Fitting a minibinder to a DjlA N-terminal domain protein

How does a small helical protein grip a surface where greasy side chains lie among charges, amides and exposed backbone? Nonpolar groups gain from being covered, but polar groups give up water when buried and need a partner in return. That is the problem posed by this site on the co-chaperone DjlA N-terminal domain-containing protein.

Target sequence: MLGKLFGKKGREARAAMQVVQNRDLMQAIVYGAFYVAAADGDIGEDEIKKTEKLIANTPQLKGFGPELSNTMDRAEKDFHDGGHRILRMNAEKELKDLAHSPEEAAIVINVMLTIAEASGDIDEKEMAVLEKSAKLMGLSLKDYL

Starting minibinder, 89 residues: MSEIERKVRRQIAELSALLEEAERLAEEAGSKKGTAVGLVSWSNGEIRADVESGAATEDNKETYSIILAANIKLIRRIIERLKEELAAQ

Here is the predicted structure of the unmutated complex.
């Protein structure tokens, strides 16, 4: 396993930069997805598994490894430990961090729309979550619907 | 025709072409094993969309089909709204 030592300082610098930039985007995607999936205030175990599978197969997240799985586990734990309120609070924090990154914010809102549409027609509660999320990221939801 | 109308018509044309490609990929995925189906995404400030194909596995091809179907519905909705906005001019 320990055969990855070429350019250790260079790889650590690139990995740290990638983790910071990619981590913020990945965290916003994961939390945004669970936020919209739990829009009615609850999410069952089957819906959690469906949401995780959709996130894991999102092409924008290709190249993430264990950090994606760890973030999904954290979002699920936030819901189980603190319910919808804690999940929403952390999701809004992650989304707000993207307010000055319009290309990344666009990726997040597109993934959230995909999750909402994949569970059926987008309902009123999902629309409210999407509208709030777009506003937090400095977007207009109408540009994406 | 105004600059705004020309921009909206260009967006409709670009999204319609993307929709045709996405529908073709969805049809191929339903009839061919191993064909991957990608996601459509938008960039802030411009409507950009990419449809990817790649290798699908038995584990993920159903999920890819669900994702692509959701994106097709979203693209159709955007096109219809742009047409309504153009007609209301």

Every structure and effect on binding here is a prediction model's presumably sensible guess, and none is a measurement.

At the start, the binder leans mostly on helix 3, which runs from the target's Leu54 and Asn57, past Glu117, to the terminal Tyr144 and Leu145. Each variant is made from the best design so far, called the baseline, and compared with it.

What does Y64F+A70L do in helix 3?

Result: The pair is computed to be strongly unfavorable. In the baseline, the binder's Tyr64 rests against target Asn57, and its Ala70 against target Glu117 and Ala118. The variant cannot be placed reliably. Leucine may be too bulky here, but the lost tyrosine hydroxyl could also matter.

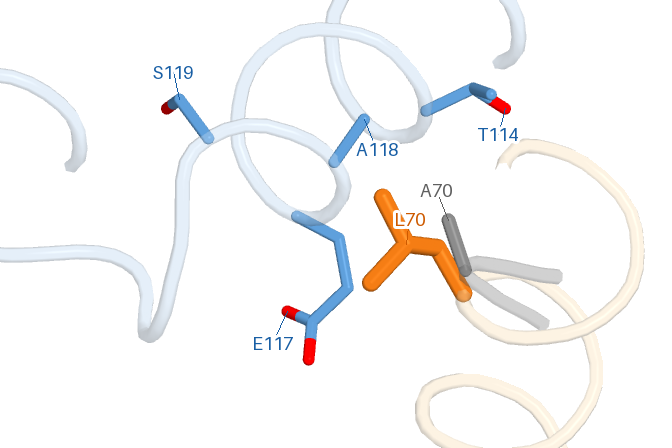
A70L on the earlier pose, with the old side chain gray, the new one orange, and target Thr114, Glu117, Ala118 and Ser119 blue. The close-ups each come from a single predicted structure, whose polar contacts are dashed; only those that persist from model to model count as bonds in the text.

How does A17S+I78L fare?

Result: Predicted binding is improved, and this becomes the baseline. Binder position 17, in helix 1, has no lasting target contact in either form. Ile78 lies against target Tyr144 and Leu145, whereas Leu78 keeps only Tyr144. Leucine's different branching may fit better, though the contacts do not explain the gain.

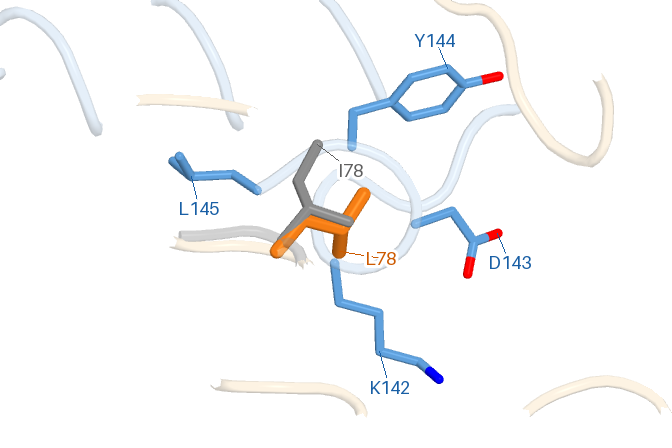
I78L on the new pose, beside target Lys142, Asp143, Tyr144 and Leu145.

What if N71Q lengthens an amide in helix 3?

Result: The variant ranks higher and is carried forward. The binder's Asn71 only grazes target Thr114 in the baseline, while Gln71 settles against it. The extra methylene probably supplies reach while keeping a polar tip.

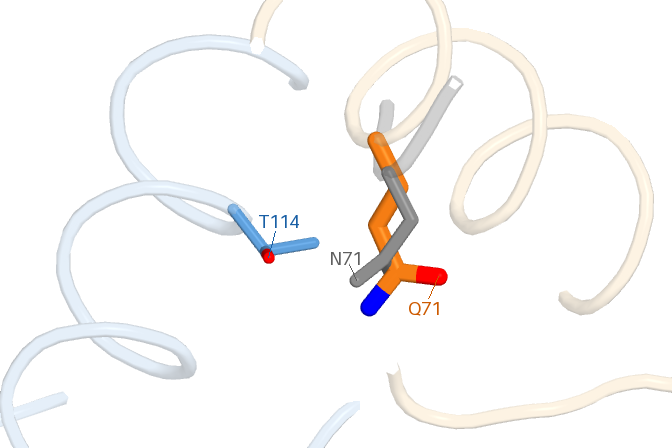
N71Q beside target Thr114.

Does K33R, in helix 2, make a difference?

Result: Predicted binding is essentially unchanged, so the baseline stays. Neither lysine nor arginine holds a steady contact with the target in this pose, and the charge is conserved.

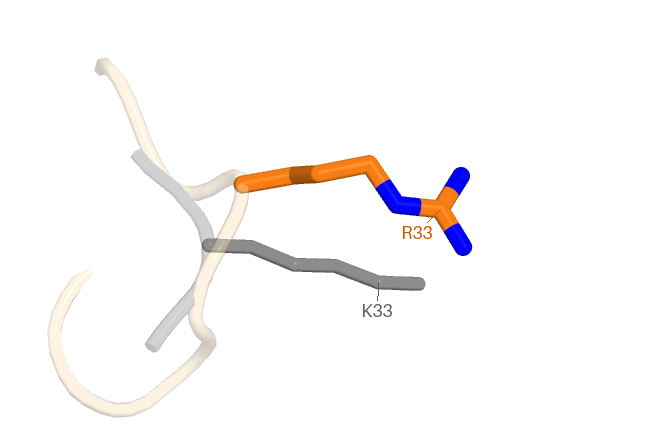
K33R, with no target residue near enough to draw.

What comes of E23R+S43A?

Result: The pair ranks about level with the baseline and is not kept. The charge reversal in helix 1 lies outside the interface. Binder Ser43 brushes target Ala106 and Tyr144, and its alanine replacement brushes Ala106 and Asn110, so little seems to be at stake.

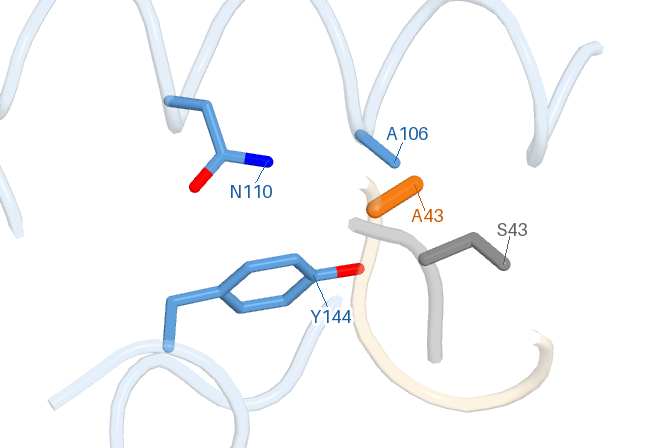
S43A near target Ala106, Asn110 and Tyr144.

What happens with N44F+A70P?

Result: This variant scores far above the baseline and replaces it. The binder adopts a different pose. Its Asn44 had hydrogen-bonded to the backbone of target Tyr144, while Phe44 has no lasting target contact. Binder Pro70 covers target Thr114 as well as the Glu117 and Ala118 that alanine touched. Either mutation could be driving the rearrangement.

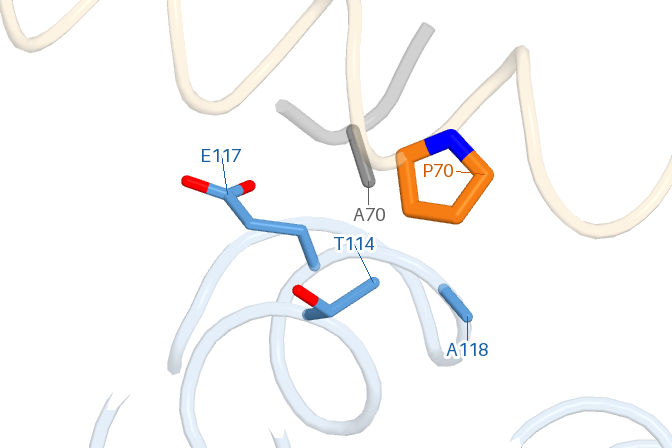
A70P beside target Thr114, Glu117 and Ala118.

How does the new baseline respond to W42D+L74Y?

Result: The pair is predicted to be harmless, but offers no gain and is dropped. Binder Trp42 lies on target Pro59 and Gln60, whereas aspartate hardly reaches Pro59. Binder Tyr74 keeps leucine's contact with target Leu113, adds Glu117 and hydrogen-bonds to the backbone of Tyr144. A gain at one position may offset a loss at the other.

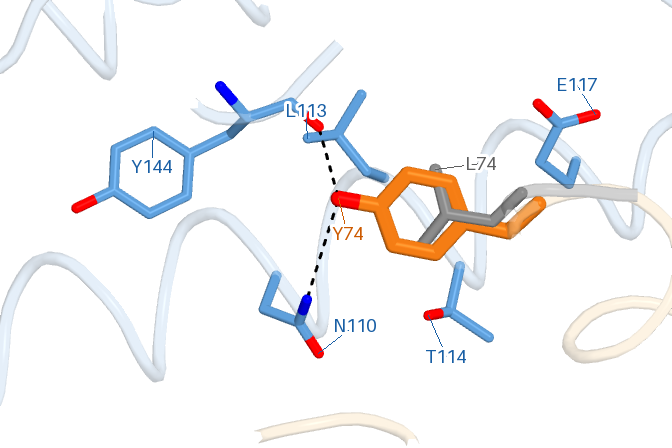
L74Y among target Asn110, Leu113, Thr114, Glu117 and Tyr144.

Where does I67Y+L78S land?

Result: It ranks far lower. Binder Tyr67 meets target Leu54 and Asn57 just as isoleucine does, but Ser78 gives up leucine's hold on target Leu145. Losing that nonpolar contact is a plausible cause, although the bulk of tyrosine cannot be excluded.

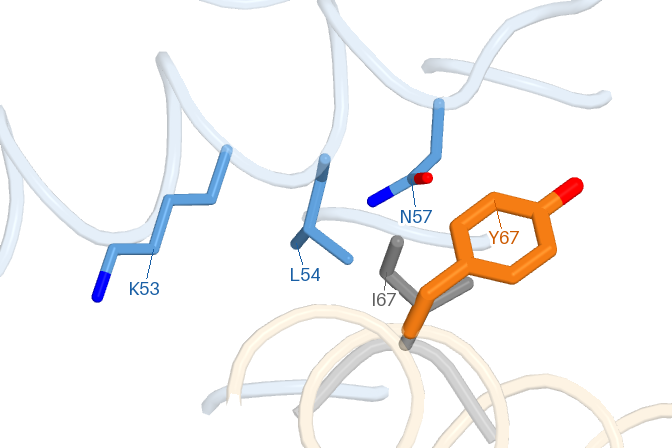
I67Y beside target Lys53, Leu54 and Asn57.

What does K33R+V40L do in the current pose?

Result: Predicted binding is about the same, and neither mutation is kept. Binder Lys33 now hydrogen-bonds to the backbone of target Lys142 and lies against Asp143. Arginine preserves this and also bonds to the backbone of target Leu145. Binder position 40 stays marginal, with valine skimming target Asn110 and leucine skimming Thr114 too.

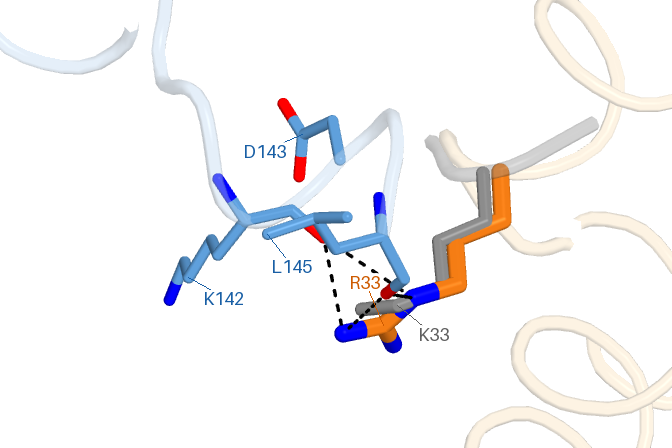
K33R with target Lys142, Asp143 and Leu145.

What if P70A restores the original alanine?

Result: The reversal is computed to be neutral, and Pro70 stays. Alanine touches the same target residues, Thr114, Glu117 and Ala118. Since this variant retains Phe44, the earlier gain appears to come from N44F. Its effect is presumably indirect, perhaps through disfavoring the old pose.

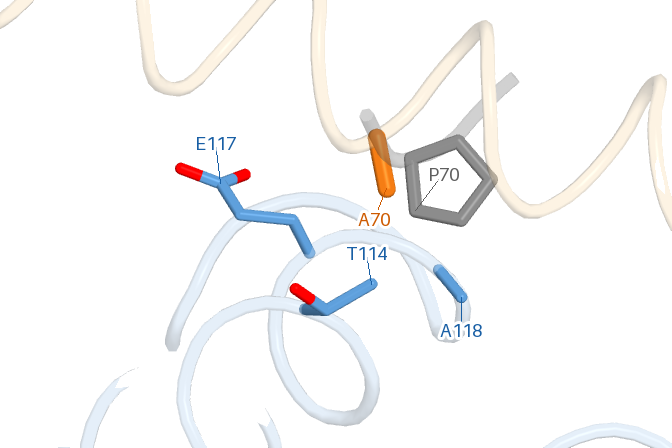
P70A beside target Thr114, Glu117 and Ala118.

How does helix 3 take the aromatic rings of L74F+R81Y?

Result: Predicted binding is sharply reduced. In the baseline, binder Leu74 sits against target Leu113, and binder Arg81 just reaches target Leu145. No dependable pose emerges for the variant, so the damage cannot be traced to either ring.

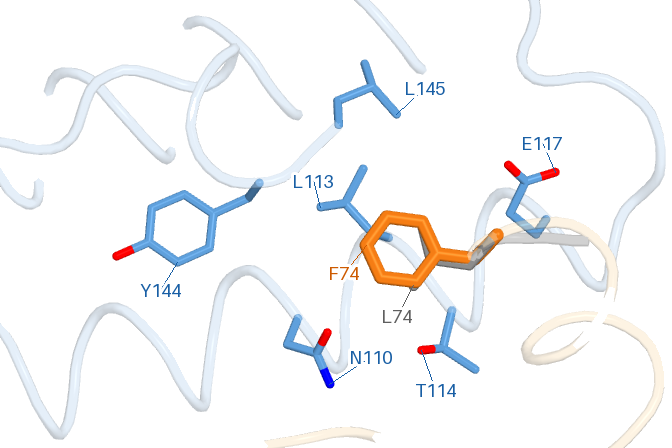
L74F on the earlier pose, near target Leu113, Glu117, Tyr144 and Leu145.

What follows from K33Q+L39Q in helix 2?

Result: The variant scores far below the baseline. Binder Gln33 loses lysine's contacts with target Lys142 and Asp143. Binder Leu39 had nestled against target Ala106, Ile107 and Asn110, whereas glutamine only skims Gln60, Ile107 and Asn110, and the pose shifts. A neutral amide probably replaces neither a positive charge nor a hydrocarbon well.

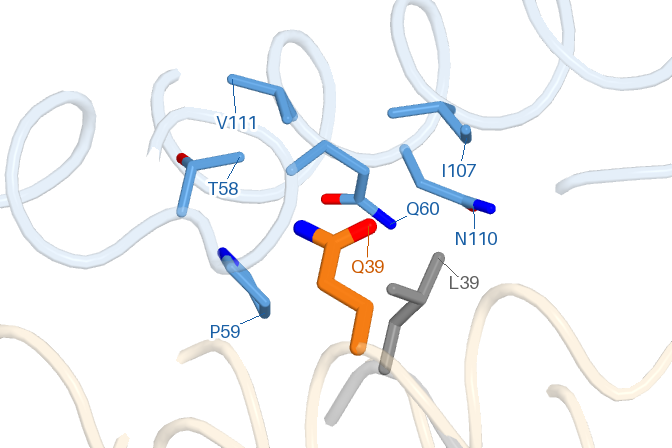
L39Q on the new pose, near target Gln60, Ile107 and Asn110.

What is the effect of R77N alone?

Result: It is predicted to be harmless, though it is not adopted. Binder Arg77 forms a salt bridge with target Glu117 and leans on Leu145. Asparagine retains only a light touch on Leu145, which suggests that this salt bridge is dispensable.

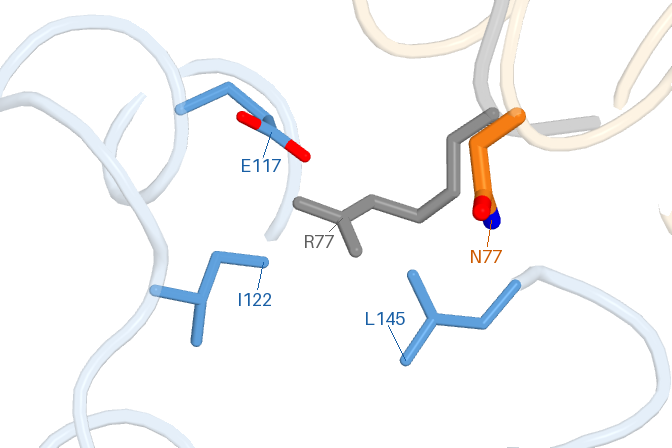
R77N with target Glu117, Ile122 and Leu145.

How does L39I+L74F compare?

Result: It ranks much lower. Binder Ile39 keeps target Ala106 and Ile107 but loses Asn110, and Phe74 trades target Leu113 for Tyr144. The neighboring binder Lys73 also lets go of target Glu117, salt bridge included. Both mutations preserve hydrophobic character, so shape is the likely problem.

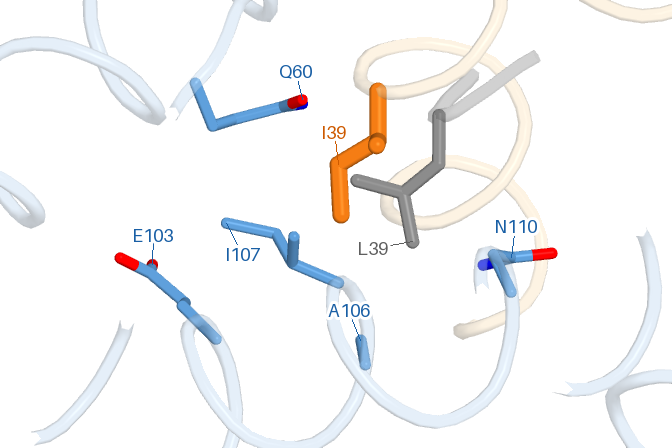
L39I near target Ala106, Ile107 and Asn110.

And what about R77A?

Result: This mutation is predicted to be very harmful. Alanine loses arginine's contacts with target Glu117 and Leu145. Because asparagine is tolerated without the salt bridge, that loss alone cannot be the reason. Some reach toward Leu145, or a polar side chain, may be needed, but the contacts leave so large a difference unexplained.

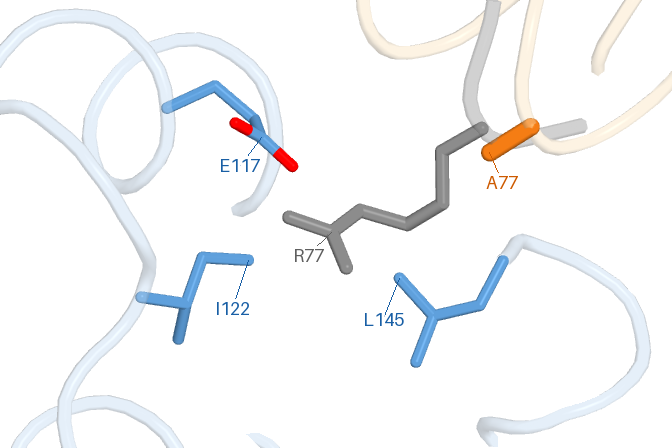
R77A with target Glu117, Ile122 and Leu145.

What does P70Q+L78V bring?

Result: It is computed to be highly unfavorable. Binder Gln70 keeps target Ala118 but loses Thr114 and Glu117, while the shorter Val78 leaves target Leu145 and merely grazes Tyr144. Binder Lys73 also loses its salt bridge to target Glu117. Glutamine may be too long for its place, valine too short, or both.

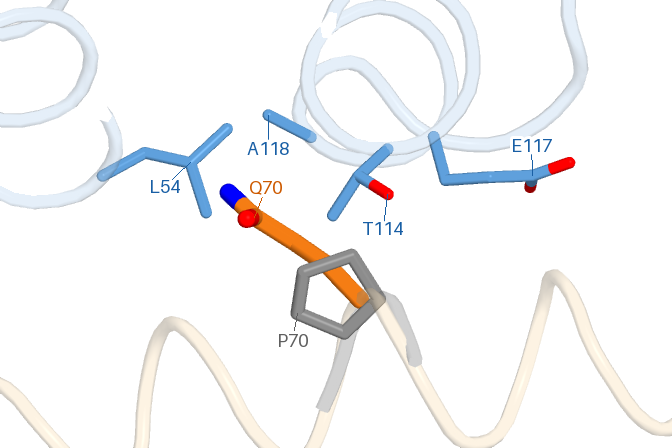
P70Q among target Leu54, Thr114, Glu117 and Ala118.

How does E46P+L78E turn out?

Result: Predicted binding is greatly reduced. In the baseline, binder Glu46 touches target Pro59 and pairs with Lys62, and binder Leu78 covers target Leu145. The variant finds no convincing placement. Proline removes the charge and may distort helix 2, while glutamate puts a charge at a nonpolar contact.

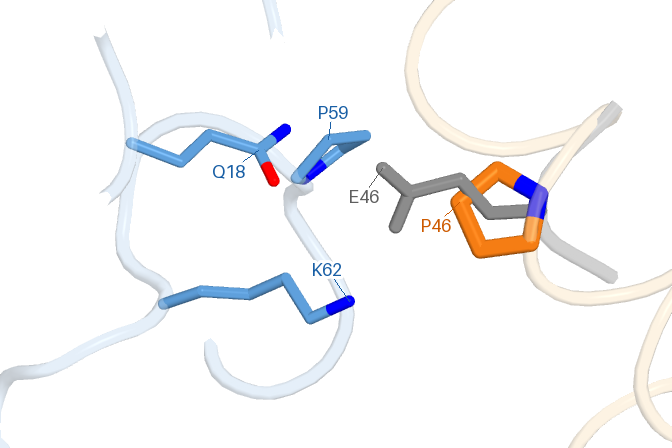
E46P on the earlier pose, with target Gln18, Pro59 and Lys62.

What happens with E27N+K33I?

Result: The pair scores far below the baseline, and its bound arrangement is uncertain. Binder Glu27 has no steady target contact to lose, whereas isoleucine cannot reproduce the hydrogen bond from Lys33 to the backbone of target Lys142. Position 33 is therefore the likelier cause, though it is not isolated.

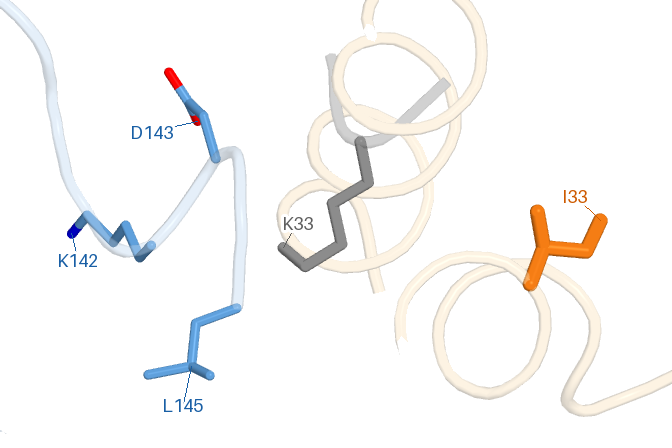
K33I on the earlier pose, with target Lys142, Asp143 and Leu145.

Where does W42D+R81M rank?

Result: It ranks far lower, and the binder sits differently. Asp42 loses tryptophan's contacts with target Pro59 and Gln60, while Met81 meets target Pro102 in place of arginine's light touch on Leu145. W42D is tolerated alongside L74Y, so either tyrosine compensates there or R81M does harm here.

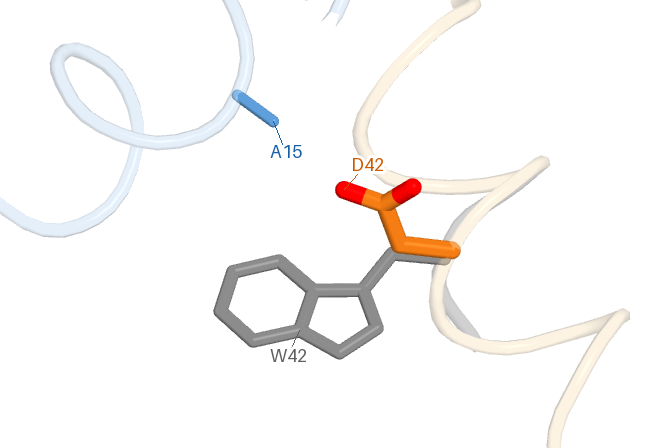
W42D on the new pose, with target Ala15.

The best design overall is the baseline established by N44F+A70P. It carries A17S+N44F+A70P+N71Q+I78L, ranks far above the start and has a confidently predicted interface.

Final sequence: MSEIERKVRRQIAELSSLLEEAERLAEEAGSKKGTAVGLVSWSFGEIRADVESGAATEDNKETYSIILAPQIKLIRRLIERLKEELAAQ

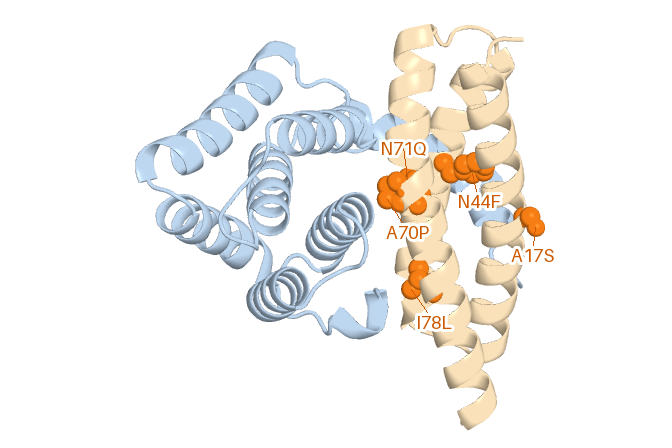
The final complex, with the target pale blue, the binder pale orange and side chains that differ from the start as orange spheres.

The predictions favor a binder that engages this target with helices 2 and 3 together. On helix 3, they favor nonpolar Ile67 against target Leu54 and Asn57, a compact proline or alanine at 70 against target Thr114, Glu117 and Ala118, and leucines at 74 and 78 against target Leu113 and Leu145. Tyrosine at 74 is also tolerated in the pairing tried. Binder Lys73 supplies a positive partner for target Glu117, and position 77 accepts arginine or asparagine. Glutamine is preferred to asparagine at 71, at least in the earlier pose.

On helix 2, they favor lysine or arginine at 33 for the target's Lys142 backbone and Asp143, and leucine at 39 for target Ala106, Ile107 and Asn110. Binder Trp42 and Glu46 cover target Pro59, with the glutamate also pairing with Lys62. Phenylalanine at 44 appears helpful without steadily touching the target.

The clearest thing to avoid is alanine at 77. The other warnings come from paired mutations and are less certain: leucine or glutamine at 70, phenylalanine at 74, short or polar residues at 78, uncharged residues at 33, and replacements for the binder's Leu39, Glu46 or Arg81.